How can a binder grip a surface where small nonpolar side chains and exposed backbone lie among charged groups, many on loops? This site on large ribosomal subunit protein uL24 poses that problem: any polar group that gives up water needs a new partner.

Target sequence: MAKIKKGDQVIVIAGKEKGKQGTVLSVSEDRVKVEGLNLVKKHQKPNRVTGAEGGIVTQEASLHISNVAVFNATTQKADRVGYQVDENGAKTRVYKSNGESVAVAK

Starting design, a helical minibinder of 78 residues: GYYDYTMDELMKIAYKLFKKAKTADEFVDNLLYFFKARGISLDLFFEVGYAILYHQVDDDEELEKLKEKLKKYVKENQ

Here is the predicted structure of the unmutated complex.
């Protein structure tokens, strides 16, 4: 569960959106928001400072984190996060399938 | 009688069942019982069960065995 982090590329592994991919926007406990996934409409008030006019906007709603898995672009498949420990005891996140470092977008 | 669970609700329930179970095999049995008692689709049982196991079971060989157990239960209970 805690192995998925903001910026990870993920793929949906269950439900109607299975097979869709996106970048993790946020993680909170057992919930995740993923760019472009689970879109809902929300009424947003005008904001003169930012120039926002308000109205109905589309936003990502959270999903239970078990709905998604990290996506390994090299293998083109859902994967799992493992850890490699270097000789200094530092942990590096790796894809379990091929040992490559997990790519993180920021 | 019928129950109309969302995918999100099912994931929360399955996650809780996994945390309570002593083994992954017990989780699968308990999950099947829950879905059958409420008439929930066994296609959803497979998807939800495997999603939990995929995240929680570290050993690849054990995960594959559990996936096959899920498939067997779906076939047996149709």
């Amino acid at each position: 569960m805690a192995k998925i982090k903001k910026g990870d590329q993920v793929i949906v592994i269950a439900g109607k959106e299975k097979g869709k991919q996106g970048t993790v926007l946020s993680v909170s406990e057992d919930r995740v928001k993923v760019e472009g996934l689970n879109l809902v409409k929300k009424h947003q008030k005008p904001n003169r400072v930012t120039g926002a006019e308000g109205g109905i906007v589309t936003q990502e709603a959270s999903l239970h984190i078990s709905n998604v898995a990290v996506f390994n672009a090299t293998t083109q498949k859902a994967d799992r996060v493992g850890y490699q420990v270097d000789e200094n005891g530092a942990k590096t996140r790796v894809y379990k399938s091929n040992g490559e470092s997990v790519a993180v977008a920021k | 009688g019928y129950y109309d669970y969302t995918m999100d609700e099912l994931m929360k329930i399955a996650y809780k069942l996994f945390k309570k179970a002593k083994t992954a095999d017990e989780f699968v049995d308990n999950l099947l019982y829950f879905f059958k008692a409420r008439g929930i689709s066994l296609d959803l049982f497979f998807e939800v069960g495997y999603a939990i196991l995929y995240h929680q079971v570290d050993d690849d060989e054990e995960l594959e065995k559990l996936k096959e157990k899920l498939k067997k239960y779906v076939k047996e209970n149709q």

All structures and outcomes here are computed rather than measured, and real binding may differ. Each variant is compared with its parent, the best design so far.

## Variant 1: V57→Y

Problem: Binder V57, in a loop, hydrogen-bonds through its backbone to target R80. What would you expect V57→Y to do to predicted binding?

Solution: Probably weaken it, so the parent stays. Tyrosine keeps the backbone bond and adds no contact; the contacts leave the decline unexplained.

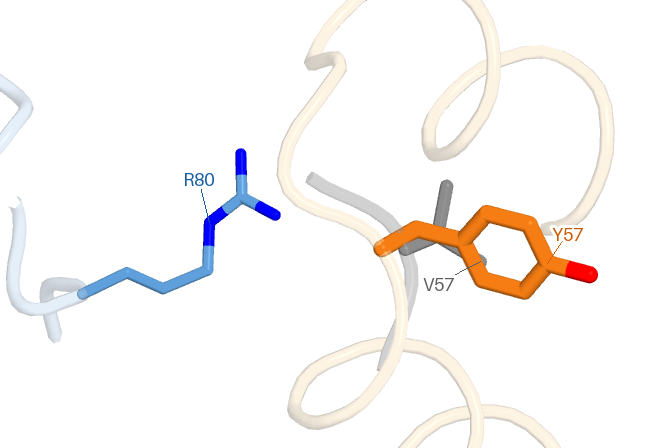
V57→Y beside target R80, with the old side chain gray, the new one orange and target residues blue. Each close-up shows one of several predicted models, with close polar atoms joined by dashes; a bond that most other predictions lack is treated as absent in the text.

## Variant 2: D8→W

Problem: D8, on binder helix 1, forms a salt bridge with target R31 and a hydrogen bond to the backbone of target H64. With D8→W, would the model predict a poorer binder?

Solution: Yes, a poorer one. Tryptophan lies against target R31, L63 and H64, and binder H55 gains contact with target A69. This packing apparently cannot repay the lost polar bonds.

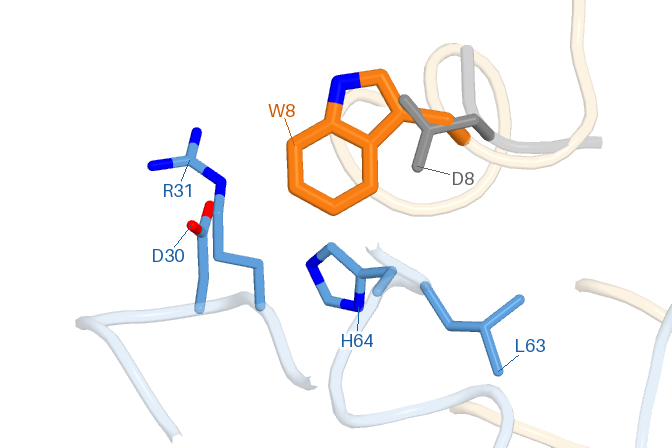
D8→W with target D30, R31, L63 and H64.

## Variant 3: V48→I

Problem: V48, on binder helix 3, has no lasting contact with the target. What does V48→I do to predicted affinity?

Solution: It raises it, and this variant becomes the parent. Isoleucine makes no lasting contact either, but neighboring E47 now touches target A14. Binder D8 loses its bond to target H64, and binder M11 leaves target N67. The extra carbon may act indirectly, adjusting how the helices sit.

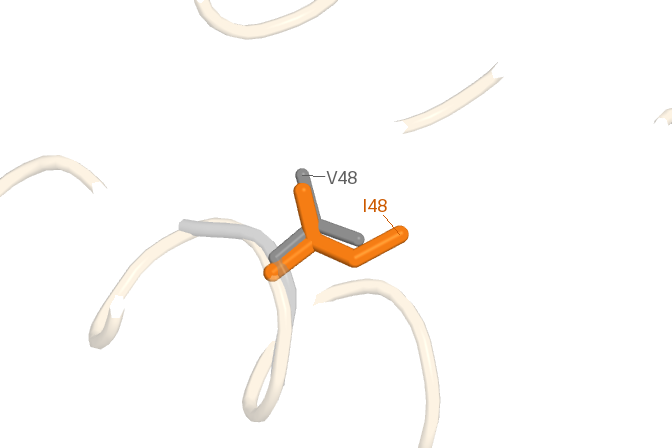
V48→I, with no target residue near enough to draw.

## Variant 4: Y15→R

Problem: Y15, on binder helix 1, rests against target H64. How would you expect Y15→R to change modelled binding, if at all?

Solution: It probably weakens it. Arginine still meets H64, and binder H55 and D58 find new contacts. However, the D8 salt bridge to target R31 disappears, and binder M11 leaves target H64. Another positive charge near R31 may displace helix 1.

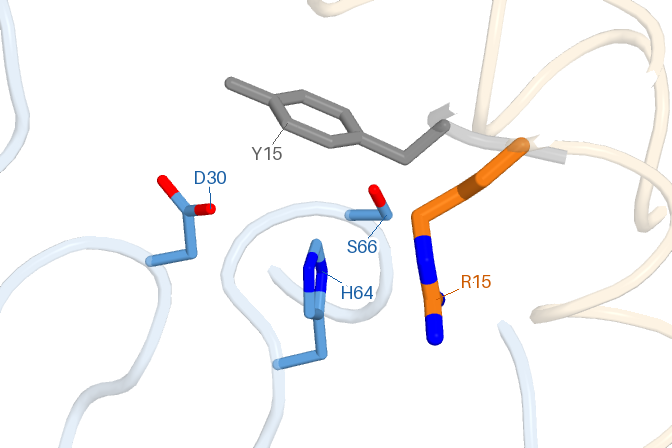
Y15→R with target D30, H64 and S66.

## Variant 5: A51→E + V57→I

Problem: A51, on binder helix 3, touches target I13, while the V57 backbone bonds to target R80. Suppose A51→E + V57→I were present. Would predicted binding be poorer?

Solution: Yes, far poorer, and the binder cannot be placed reliably. Pressing a carboxylate against nonpolar I13 is a plausible cause, but the substitutions' effects cannot be separated.

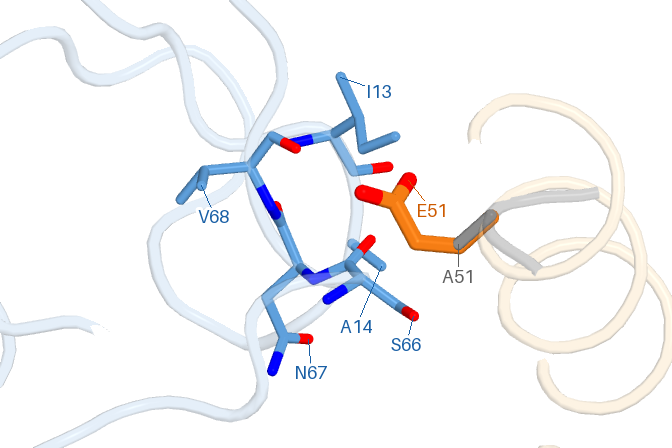
A51→E, laid onto the parent's pose, with target I13, A14, S66, N67 and V68.

## Variant 6: D8→E + D60→G

Problem: Binder D8 pairs with target R31, and D60, on binder helix 4, forms salt bridges with target R80 and K96. What does D8→E + D60→G do to computed affinity?

Solution: It lowers it sharply, leaving no dependable bound arrangement. Glycine removes a carboxylate and may loosen the helix, though the longer acid at position 8 could also be responsible.

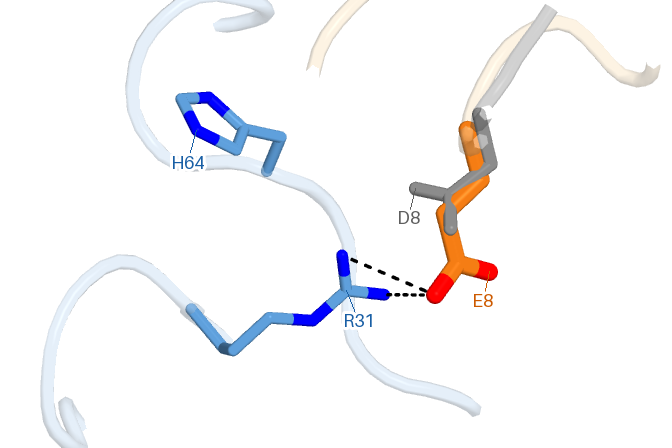
D8→E with target R31 and H64.

## Variant 7: K12→F

Problem: K12, on binder helix 1, sits near target R31, another positive charge. What do you expect K12→F to do to binding?

Solution: The prediction is much weaker binding. Phenylalanine only grazes target D30 and H64, although binder D8 and M11 regain their contacts with target H64 and N67, respectively. The contacts hardly explain the drop; perhaps a poorly buried ring costs more than the relieved repulsion saves.

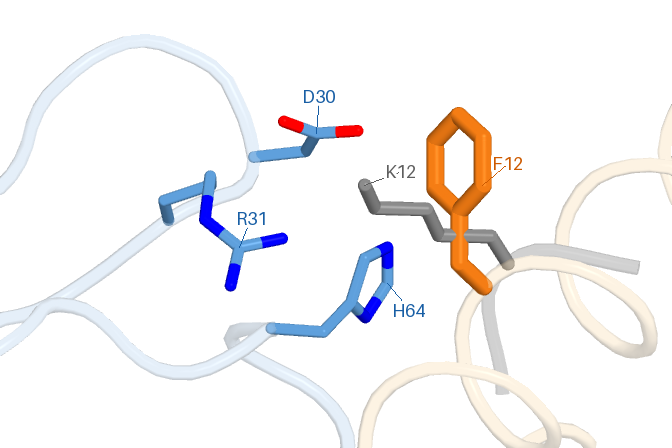
K12→F with target D30, R31 and H64.

## Variant 8: E47→Q + H55→V

Problem: On binder helix 3, E47 touches target A14 and hydrogen-bonds to the target's G15 backbone. Binder H55 touches target S66 and bonds to target K3 and the V68 backbone. Would E47→Q + H55→V make a poorer binder in the model?

Solution: Yes, a much poorer one. Glutamine preserves the contacts of E47, whereas valine keeps only S66. The lost hydrogen bonds may matter, but so may the lost charge.

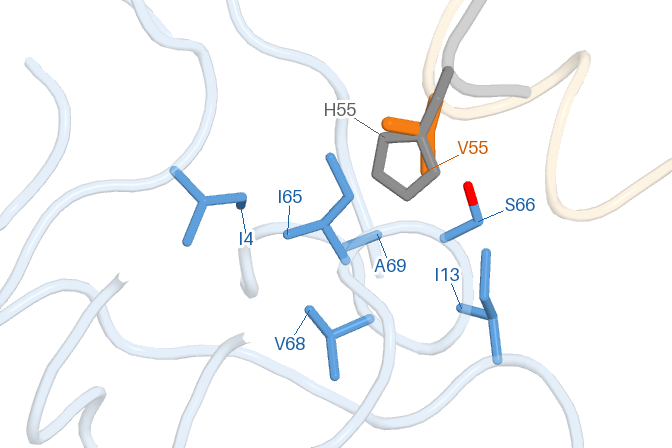
H55→V with target I4, I13, I65, S66, V68 and A69.

## Variant 9: E47→R

Problem: The parent still holds E47 against target A14 and G15. What does E47→R do to predicted affinity?

Solution: It lowers it greatly, and the binder's placement becomes uncertain. Arginine replaces a hydrogen-bond acceptor with donors and brings positive charge near target K18, both probably unwelcome.

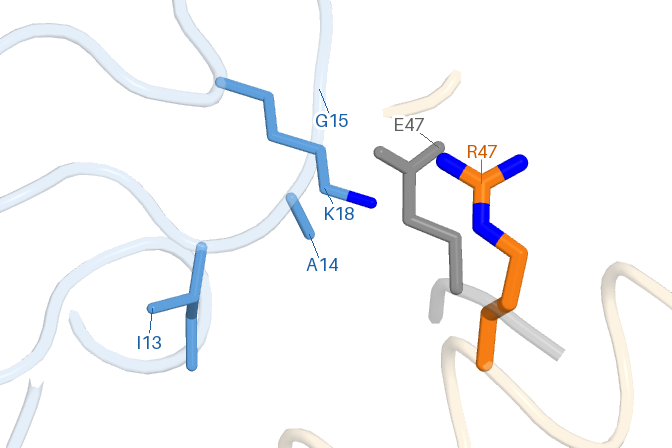
E47→R with target I13, A14, G15 and K18.

## Variant 10: E47→L

Problem: Binder E47 both packs against target A14 and bonds to target G15. Suppose E47→L were present. Would computed binding suffer?

Solution: Yes, severely, with no trustworthy complex emerging. Leucine offers nonpolar surface but no side-chain hydrogen bond, suggesting that packing alone is insufficient here.

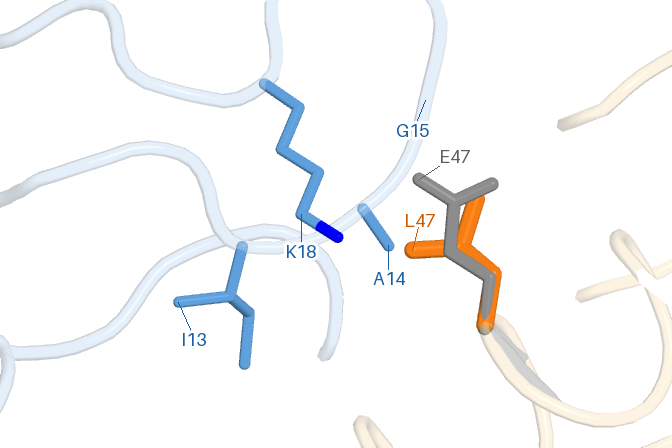
E47→L, laid onto the parent's pose, with target I13, A14, G15 and K18.

## Variant 11: E47→R + V57→K

Problem: Binder E47 bonds to target G15, and the binder's V57 backbone to target R80. What does E47→R + V57→K do to modelled affinity?

Solution: It lowers it steeply, and the model finds no convincing placement. E47→R did that alone, so we learn little about the lysine.

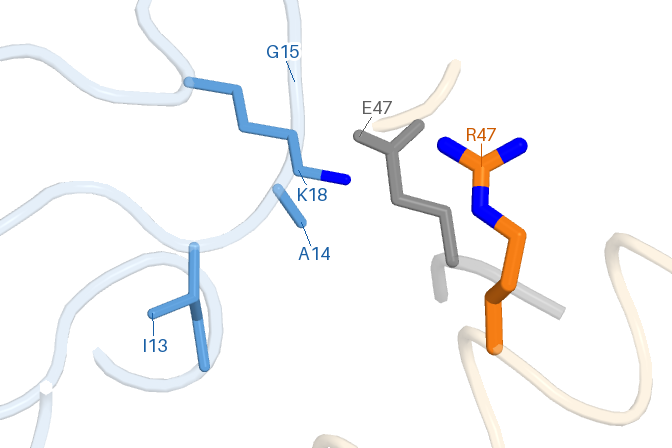
E47→R in the paired variant, with target I13, A14, G15 and K18.

## Variant 12: E47→D

Problem: E47→D shortens the binder side chain that reaches target A14 and G15. What effect on binding would you expect, if any?

Solution: Probably none of consequence: predicted affinity holds steady, and the parent stays. Aspartate trades those contacts for a salt bridge with target K18. An acid apparently has alternative ways to serve this position.

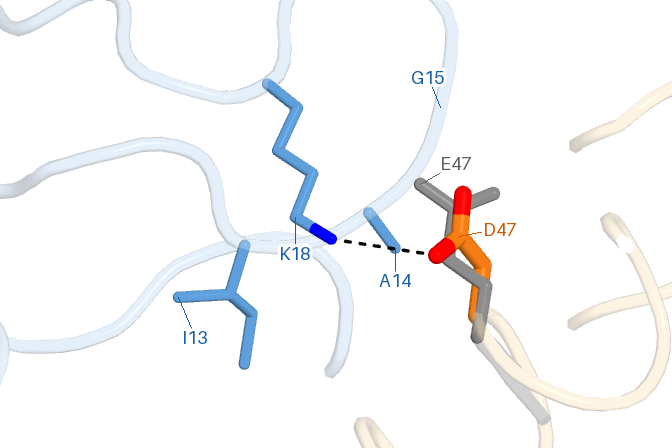
E47→D with target I13, A14, G15 and K18.

## Variant 13: Y54→E

Problem: Y54, on binder helix 3, nestles among target I13, A69, D79 and R80 and hydrogen-bonds to the target backbone at A78 and D79. How should Y54→E affect predicted binding?

Solution: It weakens it greatly, and no reliable pose remains. Glutamate probably cannot replace the ring's broad packing or the hydroxyl's hydrogen bonding, and target D79 may repel it.

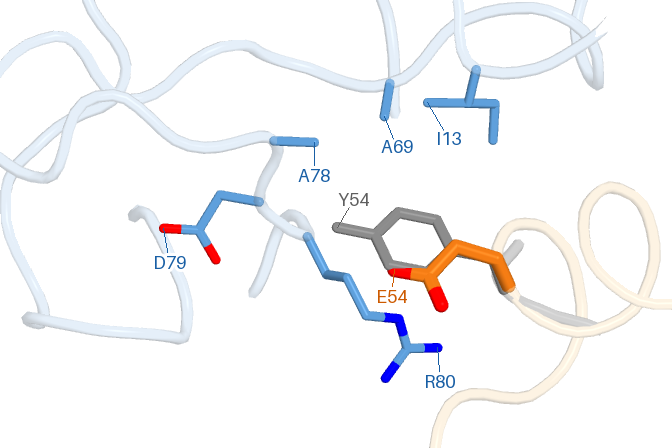
Y54→E with target I13, A69, A78, D79 and R80.

## Variant 14: E47→Y

Problem: Suppose E47→Y replaced the binder's acid beside target A14 and G15. Would the predicted result be a poorer binder?

Solution: Yes, far poorer, with its position on the target unresolved. Tyrosine can hydrogen-bond, but it is bulky and uncharged where a carboxylate seems preferred.

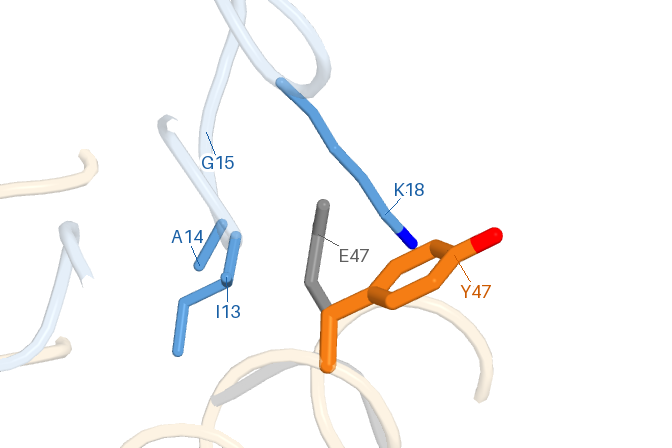
E47→Y, laid onto the parent's pose, with target I13, A14, G15 and K18.

## Variant 15: D8→E

Problem: Binder D8 forms a salt bridge with target R31. What does D8→E alone do to computed affinity?

Solution: It lowers it sharply, although glutamate keeps the bridge and also packs against R31. The contacts do not explain this; aspartate's shorter reach may suit the spacing better. This substitution could therefore account for variant 6 without D60→G.

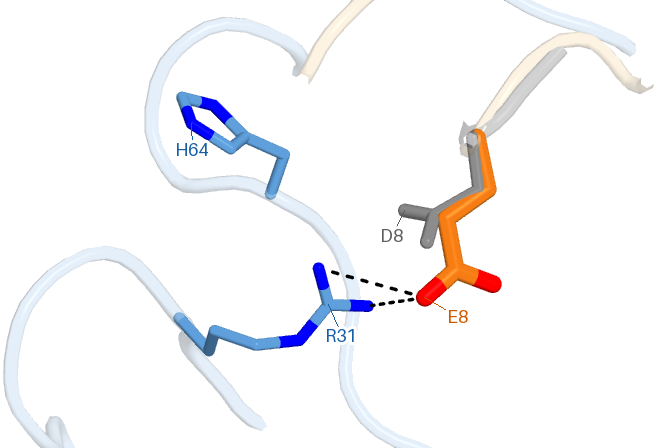
D8→E alone, with target R31 and H64.

## Variant 16: M7→F + L63→F

Problem: M7, on binder helix 1, lies against target A14 and G15, while binder L63, on helix 4, just brushes target R80. What would you expect M7→F + L63→F to do to predicted binding?

Solution: Probably strengthen it, and both substitutions join the parent. F7 keeps the methionine's contacts, and F63 settles against R80. Binder Y15 also gains target D30, and binder H55 gains target I65. The flat rings may cover the loop and the arginine better, but neither can be credited alone.

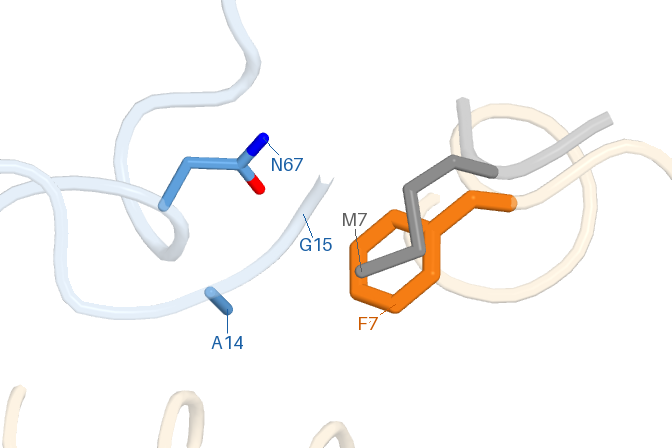
M7→F with target A14, G15 and N67.

## Variant 17: H55→N

Problem: In this parent, H55 touches target I65 and bonds through its own backbone to target K3. With H55→N, would modelled binding be poorer?

Solution: No, better, and the substitution is kept. Asparagine retains the K3 bond, gives up I65 and hydrogen-bonds to the target's V68 backbone, as histidine did in earlier parents. Its compact amide may fit that backbone more readily.

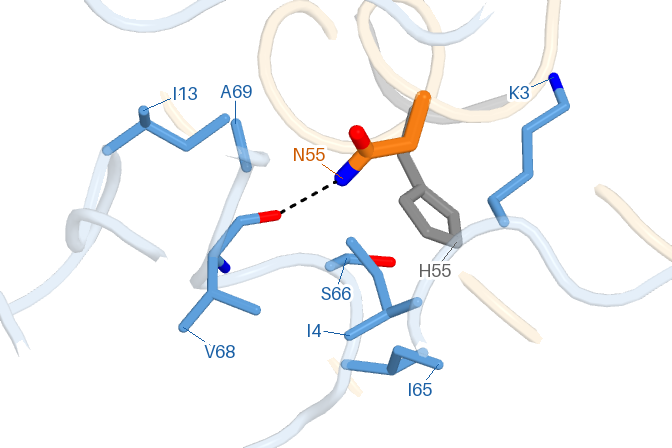
H55→N with target K3, I4, I13, I65, S66, V68 and A69.

## Variant 18: D8→E + M11→W

Problem: On binder helix 1, D8 pairs with target R31, and M11 rests on target H64 and S66. What does D8→E + M11→W do to predicted affinity?

Solution: It lowers it greatly. Tryptophan adds target N67, and binder N55 gains target S66, but E8 scarcely reaches R31. Binder Y15 also loses target D30, and binder Y54 loses target A78. Since D8→E was damaging alone, tryptophan's own effect is unclear.

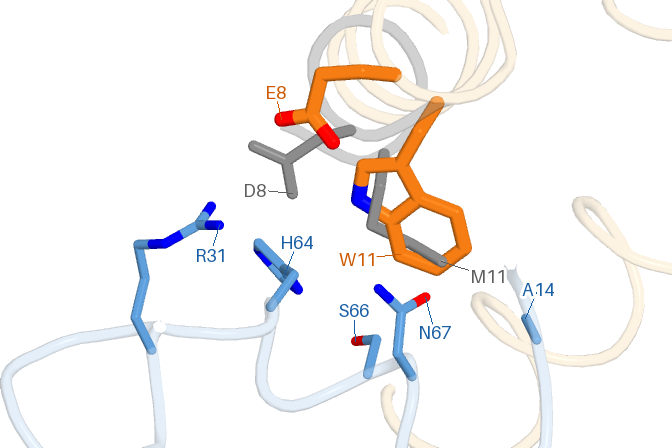
D8→E + M11→W with target A14, R31, H64, S66 and N67.

## What the predictions favor

The best design is variant 17, which carries V48→I + M7→F + L63→F + H55→N and is predicted to bind far better than the start.

Final sequence: GYYDYTFDELMKIAYKLFKKAKTADEFVDNLLYFFKARGISLDLFFEIGYAILYNQVDDDEEFEKLKEKLKKYVKENQ

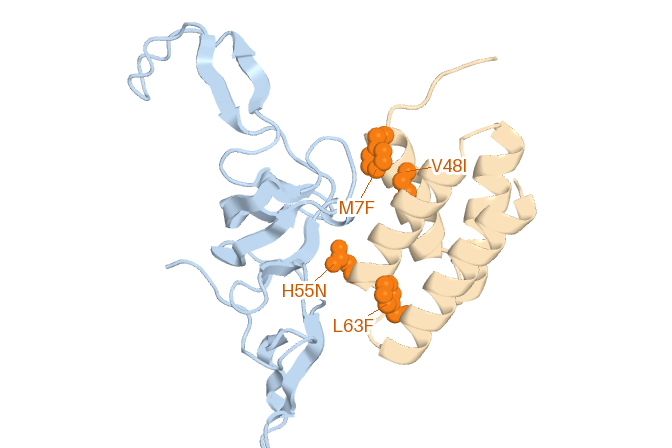
The final complex, with the target pale blue, the binder pale orange and side chains that differ from the start as orange spheres.

The predictions favor a binder that hydrogen-bonds to the target's exposed backbone and packs closely around those bonds. On helix 3, that means tyrosine at 54 for target A78 and D79, asparagine at 55 for target V68, and an acid at 47, either glutamate for target G15 or aspartate for target K18. Isoleucine at 48 seems to help indirectly, and small A51 sits against target I13.

On helix 1, they favor aspartate specifically at 8, facing target R31, along with K12 and Y15, while M11 covers target H64 and S66. Phenylalanines at binder positions 7 and 63 are favored as a pair. Binder D58 pairs with target K3, and binder D60 with target R80 and K96, though neither acid was tested alone.

The predictions argue against basic, nonpolar or aromatic side chains at binder position 47, larger ones at 8, glutamate at 54, arginine at 15, phenylalanine at 12 and tyrosine at 57. On this surface, keeping a charge or adding contacts appears to be of little use unless the side chain's length and shape also fit.